Researcher: The target is large ribosomal subunit protein bL25 from Desulfovibrionaceae, possibly just one domain of it. Its sequence is MKEQVSLTVRARDAKGKGPNRRMRAEKLIPGIYYDDKGQNIPVVVEDLPFRKAYKKVGSSRVFDLVIDQEGQTQTHPSLIWVVQNHPWKNQVDHVDFYGVDPKKPIHVHVLVEITGKAKGVAVGGKLEIHRETIEVVCLPADIPDKIVIDVTELAMGQHIDVKTLAMPQGVKAVFDQNYAIVGVINPAAEGEEEGAAGK

The starting design, an 87-residue minibinder, is GYEKYRPFRFRVRQPGGAPPEPVIVYVPKEKYERFEELSKKVAKENFEKAKKVSPNAPPSELLKLRREAREEALERLEKILKKLEKE

Where is the site?

Modeller: It spans several target strands and nearby loops, mixing aromatic residues such as Y34, W81 and H107 with acidic ones such as D96 and E135. All structures and binding effects here are computed, and only experiments could confirm them. Each mutant is compared with the parent sequence, the best design so far.

Researcher: What does A18L/F47Y do to the binder?

Modeller: It is predicted to bind far worse, with no reliable pose. In the parent sequence, loop residue A18 only grazes the target, while F47 in helix 1 rests on target D36, K37 and G38. Either larger side chain might be responsible.

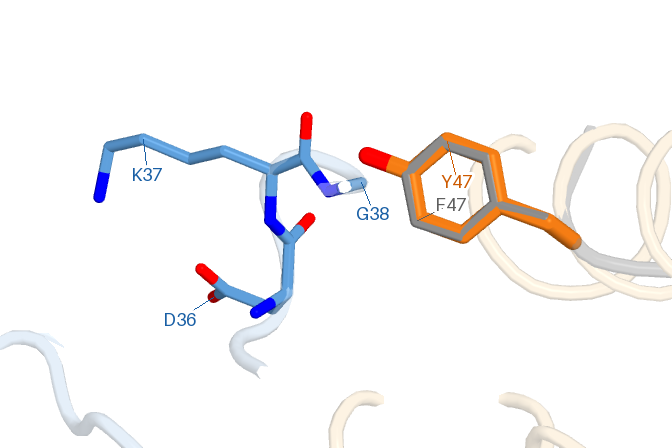
F47Y is overlaid on the parent's pose by D36, K37 and G38, with the old side chain gray, the new orange and target residues blue. Throughout, dashed lines are the polar contacts of just the one model drawn; only those that persist from model to model count as bonds in the text.

Researcher: And R11Y, in strand 1?

Modeller: The predicted effect is negative. Arginine lies against target Y34 and forms a salt bridge with D96. Tyrosine keeps Y34 and reaches I32 but cannot pair charges, and binder R9 leaves target Q84.

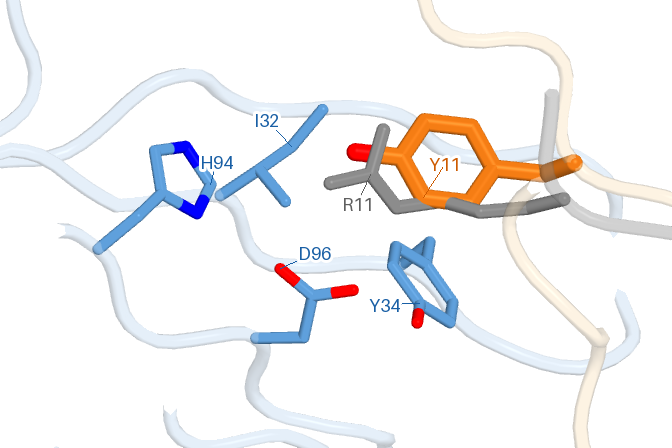
R11Y is shown with target I32, Y34, H94 and D96.

Researcher: What about P20Y/R66S?

Modeller: That mutant underperforms badly in silico and has no dependable placement. Loop residue P20 nestles against target Y34 and Y98, its backbone hydrogen-bonding to W81. R66 in helix 2 bonds to target H107 and pairs with E135, probably beyond serine's reach. Either change could matter.

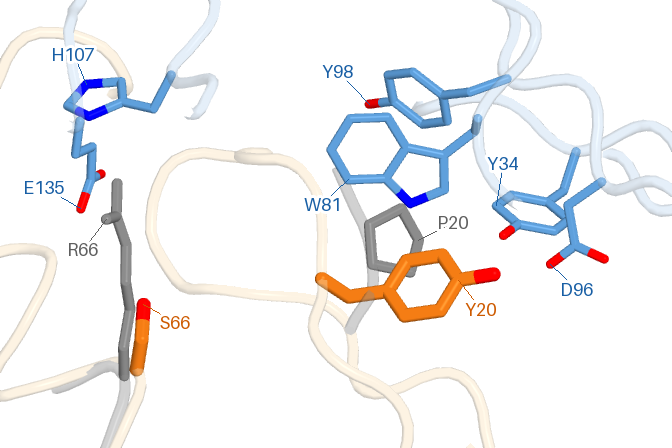
P20Y/R66S is overlaid on the parent's pose near target Y34, W81, H107 and E135.

Researcher: How does R9P/L62R fare?

Modeller: Binding is predicted to be much worse, and the pose is uncertain. R9 lies against target Q84, while L62 in helix 2 just brushes H107. Proline may disrupt strand 1, though its effect isn't isolated.

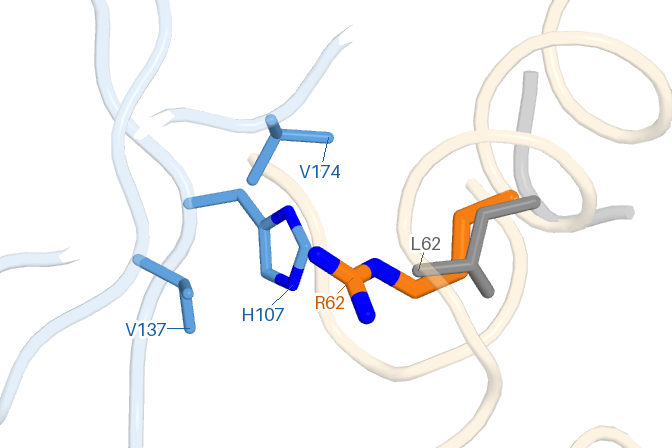
L62R is overlaid on the parent's pose beside target H107, V137 and V174.

Researcher: And P59E, in helix 2?

Modeller: It underperforms in silico. Glutamate keeps proline's contact with target V174 and adds a hydrogen bond to the F175 backbone, but binder P55 loses its backbone bond to H107. A local gain may carry a cost elsewhere.

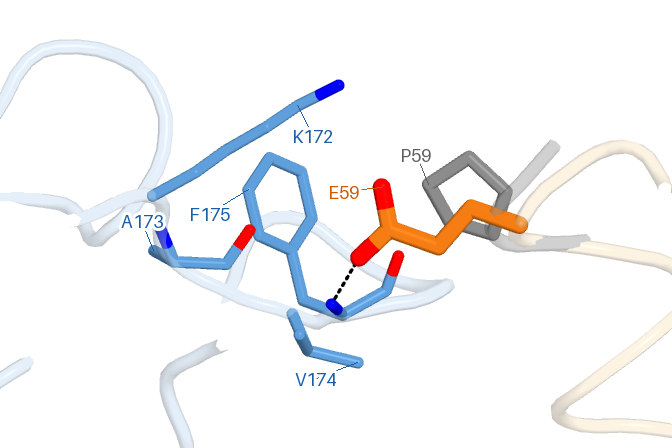
P59E is shown near target V174 and F175.

Researcher: What happens with R13K/F47I?

Modeller: The predicted effect is about neutral, so the parent sequence stays. Loop position 13 loses its bond to the target D35 backbone, and position 47 lets go of D36 through G38. The pose shifts, and new contacts, including binder R9 on target H94 and binder R11 with target N40, may compensate.

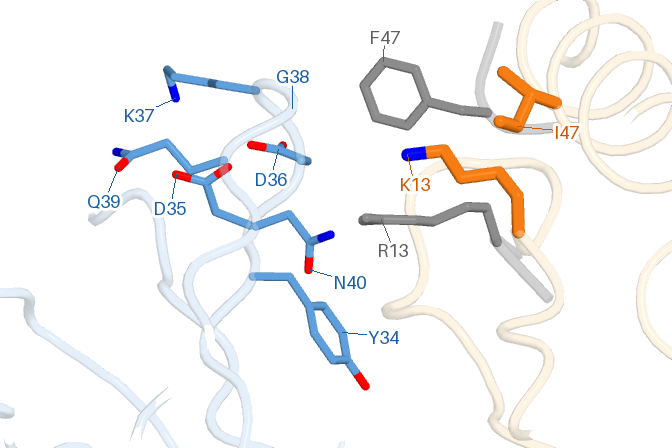
R13K/F47I is shown beside target Y34 through N40.

Researcher: And R11Q/P19R?

Modeller: It is predicted to bind far worse, without a trustworthy pose. Glutamine gives up the charge that pairs with target D96. Arginine puts a charge where loop residue P19 meets hydrophobic target W81, Y98, I106 and V108. Both are plausible causes.

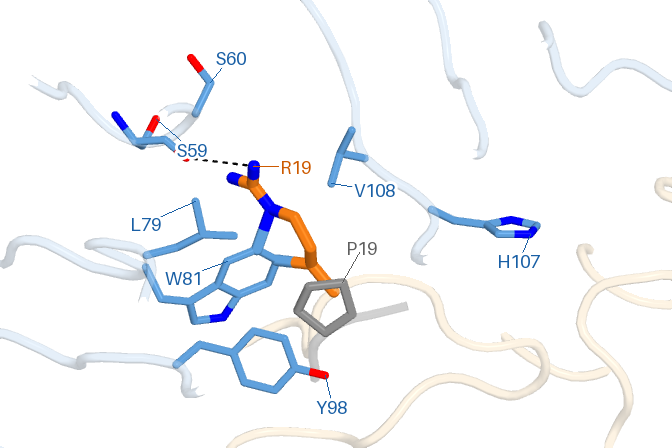
P19R is shown near target W81, Y98 and V108.

Researcher: What of R9Q/A18F?

Modeller: The predicted effect is strongly negative, and no clear pose emerges. R9's contact with target Q84 may matter, or phenylalanine may crowd Y98 and H107, which alanine hardly reaches.

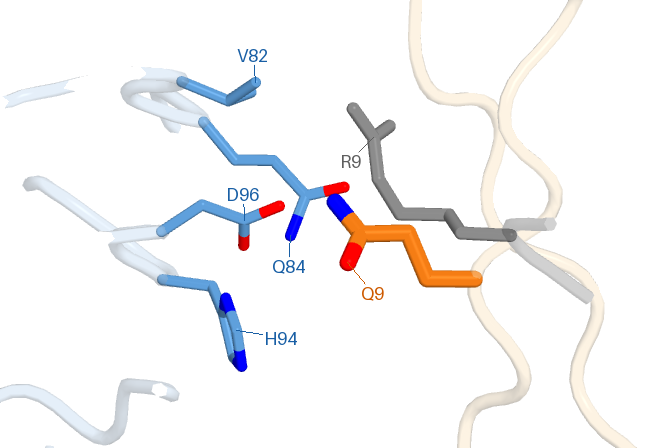
R9Q is shown with target V82, Q84, H94 and D96.

Researcher: And L63F, in helix 2?

Modeller: This mutant underperforms severely in silico, with no settled placement. Leucine rests on target F175 and D176, and a rigid ring may fit less readily in this parent sequence.

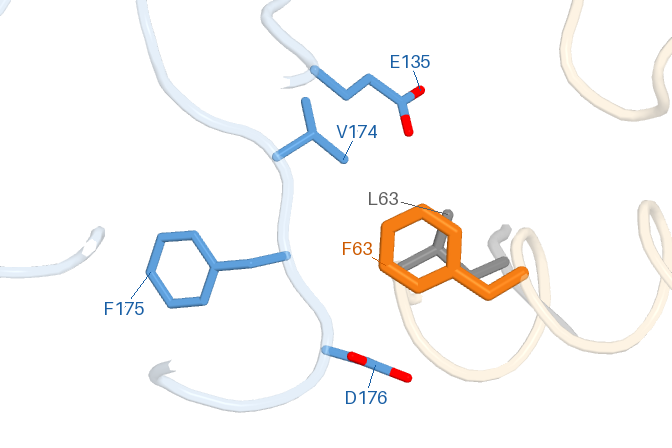
L63F is shown near target V174, F175 and D176.

Researcher: What does R11L do?

Modeller: It is predicted to bind better and becomes the parent sequence. Leucine keeps the packing on target Y34, while binder R9 moves from Q84 to H94 and takes over the D96 salt bridge. That handover, unseen with tyrosine, may explain the difference.

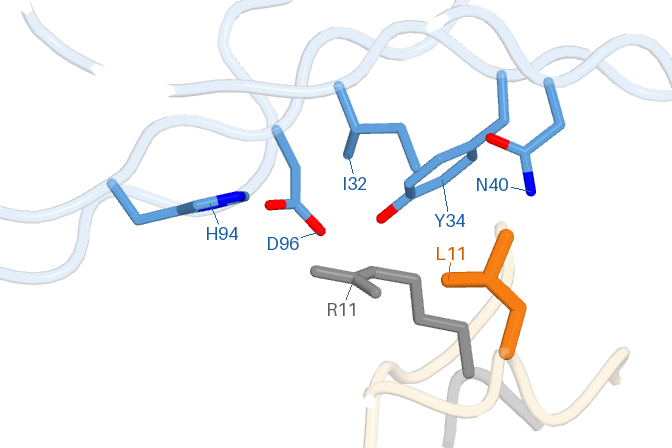
R11L is shown with target Y34, H94 and D96.

Researcher: How about G17S/P19W, both in the loop?

Modeller: The predicted effect is heavily negative, leaving no credible pose. G17 bonds backbone to backbone with target H107, and P19 fits against W81, Y98 and I106. Serine could restrict the loop's shape, or tryptophan could overfill the space.

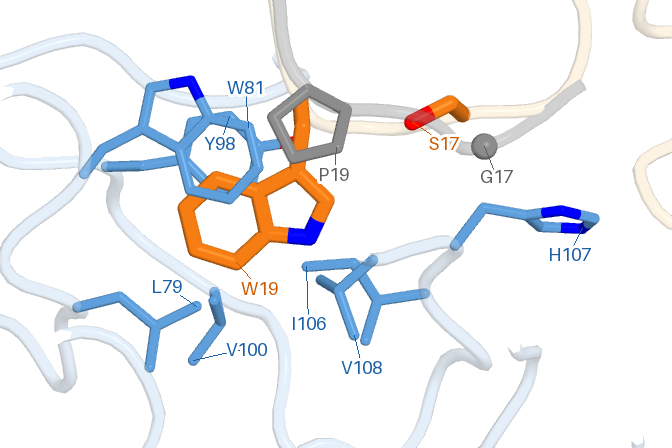
G17S/P19W is overlaid on the parent's pose near target W81, Y98, I106 and H107.

Researcher: And A18P/R66K?

Modeller: It is predicted to bind much worse. Proline packs against target H107, and lysine keeps the E135 salt bridge but loses arginine's hold on H107. Binder G16 and G17 also lose their backbone bonds to that histidine, suggesting that the network around it matters.

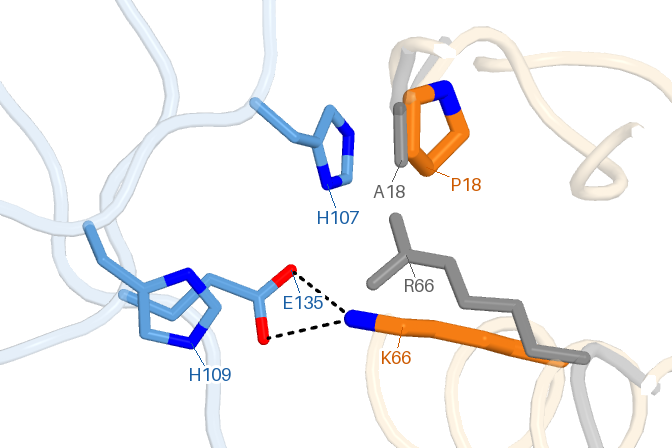
A18P/R66K is shown with target H107, H109 and E135.

Researcher: What about A18R/P59A?

Modeller: It outperforms the parent sequence in silico and replaces it. Where alanine hardly touched, R18 lies along target H107 and H109, hydrogen-bonding to H109 and the H107 backbone. A59 keeps target F175 but drops V174. Arginine's long, polar side chain looks helpful, though neither substitution is tested alone.

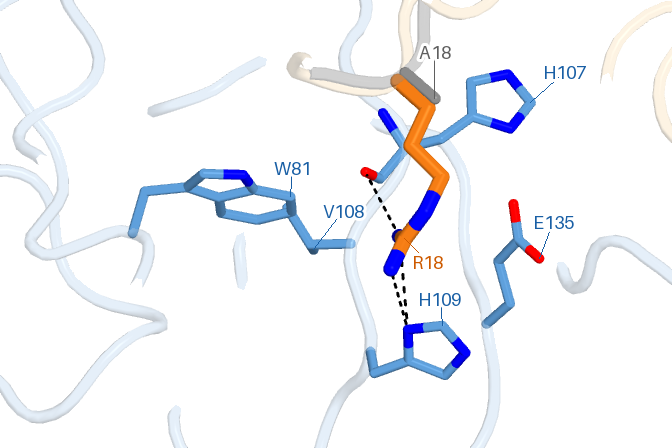
A18R is shown near target W81, H107 and H109.

Researcher: And Y32F, in helix 1?

Modeller: The predicted binding is essentially unchanged, and the substitution isn't kept. Neither ring makes lasting contact with the target.

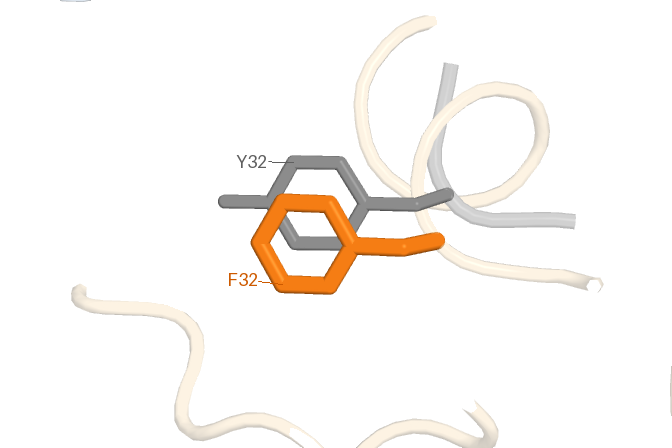
Y32F is shown with no target residue close enough to draw.

Researcher: How does R13Y/R18S do?

Modeller: It underperforms by a wide margin in silico. Y13 loses the bond to the target D35 backbone, and S18 touches H107 without arginine's hydrogen bonds. Binder G17 and P55 lose their bonds to H107 too. Since an earlier mutant tolerates losing the D35 bond, I suspect position 18 more.

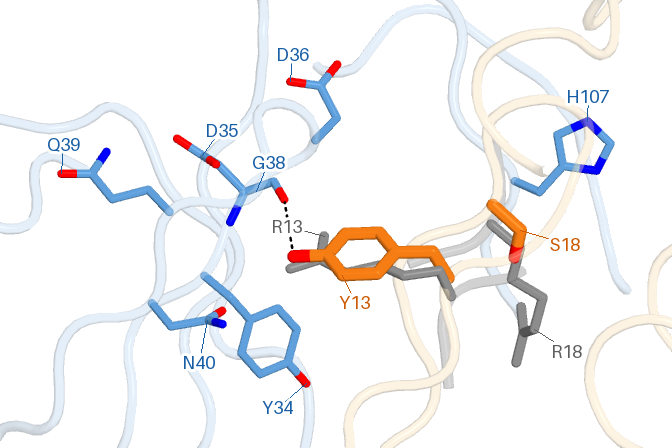
R13Y/R18S is shown near target D35, G38, Q39 and H107.

Researcher: And A59E/L63F?

Modeller: The predicted effect is negative. E59 touches target V174 instead of F175, and F63 spreads from D176 onto V174 and F175, so the ring can be accommodated here. Binder R18 gains a salt bridge to target E135 but loses its bond to the H107 backbone, possibly a poor trade.

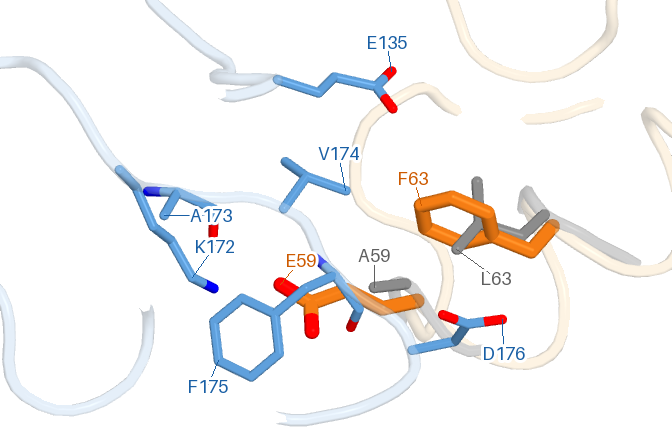
A59E/L63F is shown with target V174, F175 and D176.

Researcher: What does E30G/L62I do?

Modeller: It is predicted to bind better and is carried forward. Isoleucine packs against target H107, which leucine only skims, so its branching may fit more snugly. Loop position 30 has no stable target contact either way, but could still contribute.

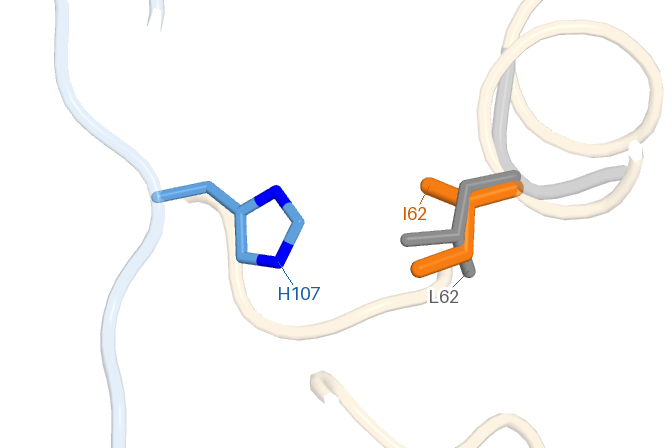
L62I is shown beside target H107.

Researcher: And P19V/F47L?

Modeller: This mutant is predicted to bind far worse. Valine keeps target W81 and Y98 but loses I106, leucine only skims D36 through G38, and binder R18 no longer packs on H109. Losing proline's rigidity may unsettle the loop, though the substitutions can't be separated.

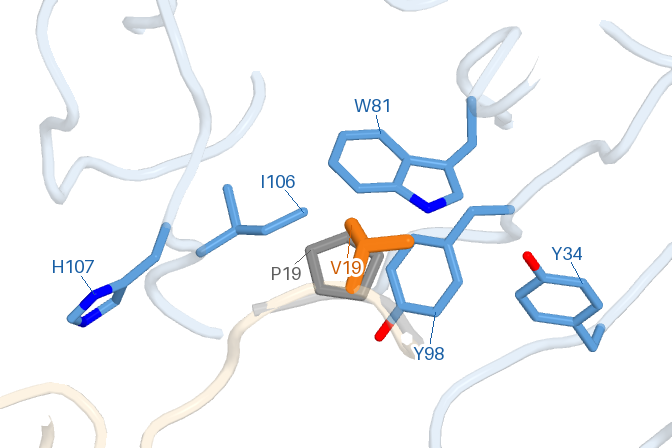
P19V is shown with target W81, Y98 and I106.

Researcher: Which design is best overall?

Modeller: The one carrying R11L/A18R/E30G/P59A/L62I, which is predicted to bind far better than the start, with a confidently modelled interface. Its sequence is GYEKYRPFRFLVRQPGGRPPEPVIVYVPKGKYERFEELSKKVAKENFEKAKKVSPNAPASEILKLRREAREEALERLEKILKKLEKE

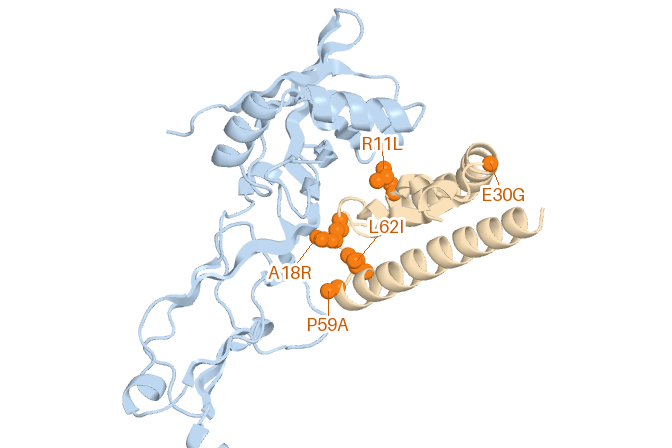
The final complex has the target pale blue, the binder pale orange and the changed side chains as orange spheres.

Researcher: What does this target want from a binder?

Modeller: The predictions favor surrounding target H107 with backbone bonds from binder G16, G17 and P55, hydrogen-bonding arginines at 18 and 66, and isoleucine at 62. They favor compact prolines at 19 and 20 against the target's aromatic rings, and leucine at 11 on target Y34. Binder R9, R66 and R67 supply positive charges for target D96, E135 and D176, while A59 and L63 offer modest hydrophobic side chains to target F175.

They disfavor tyrosine at 11, glutamate at 59 and phenylalanine at 63. Replacing P19, P20, R9 or R66 also looks risky, although that evidence comes only from paired substitutions.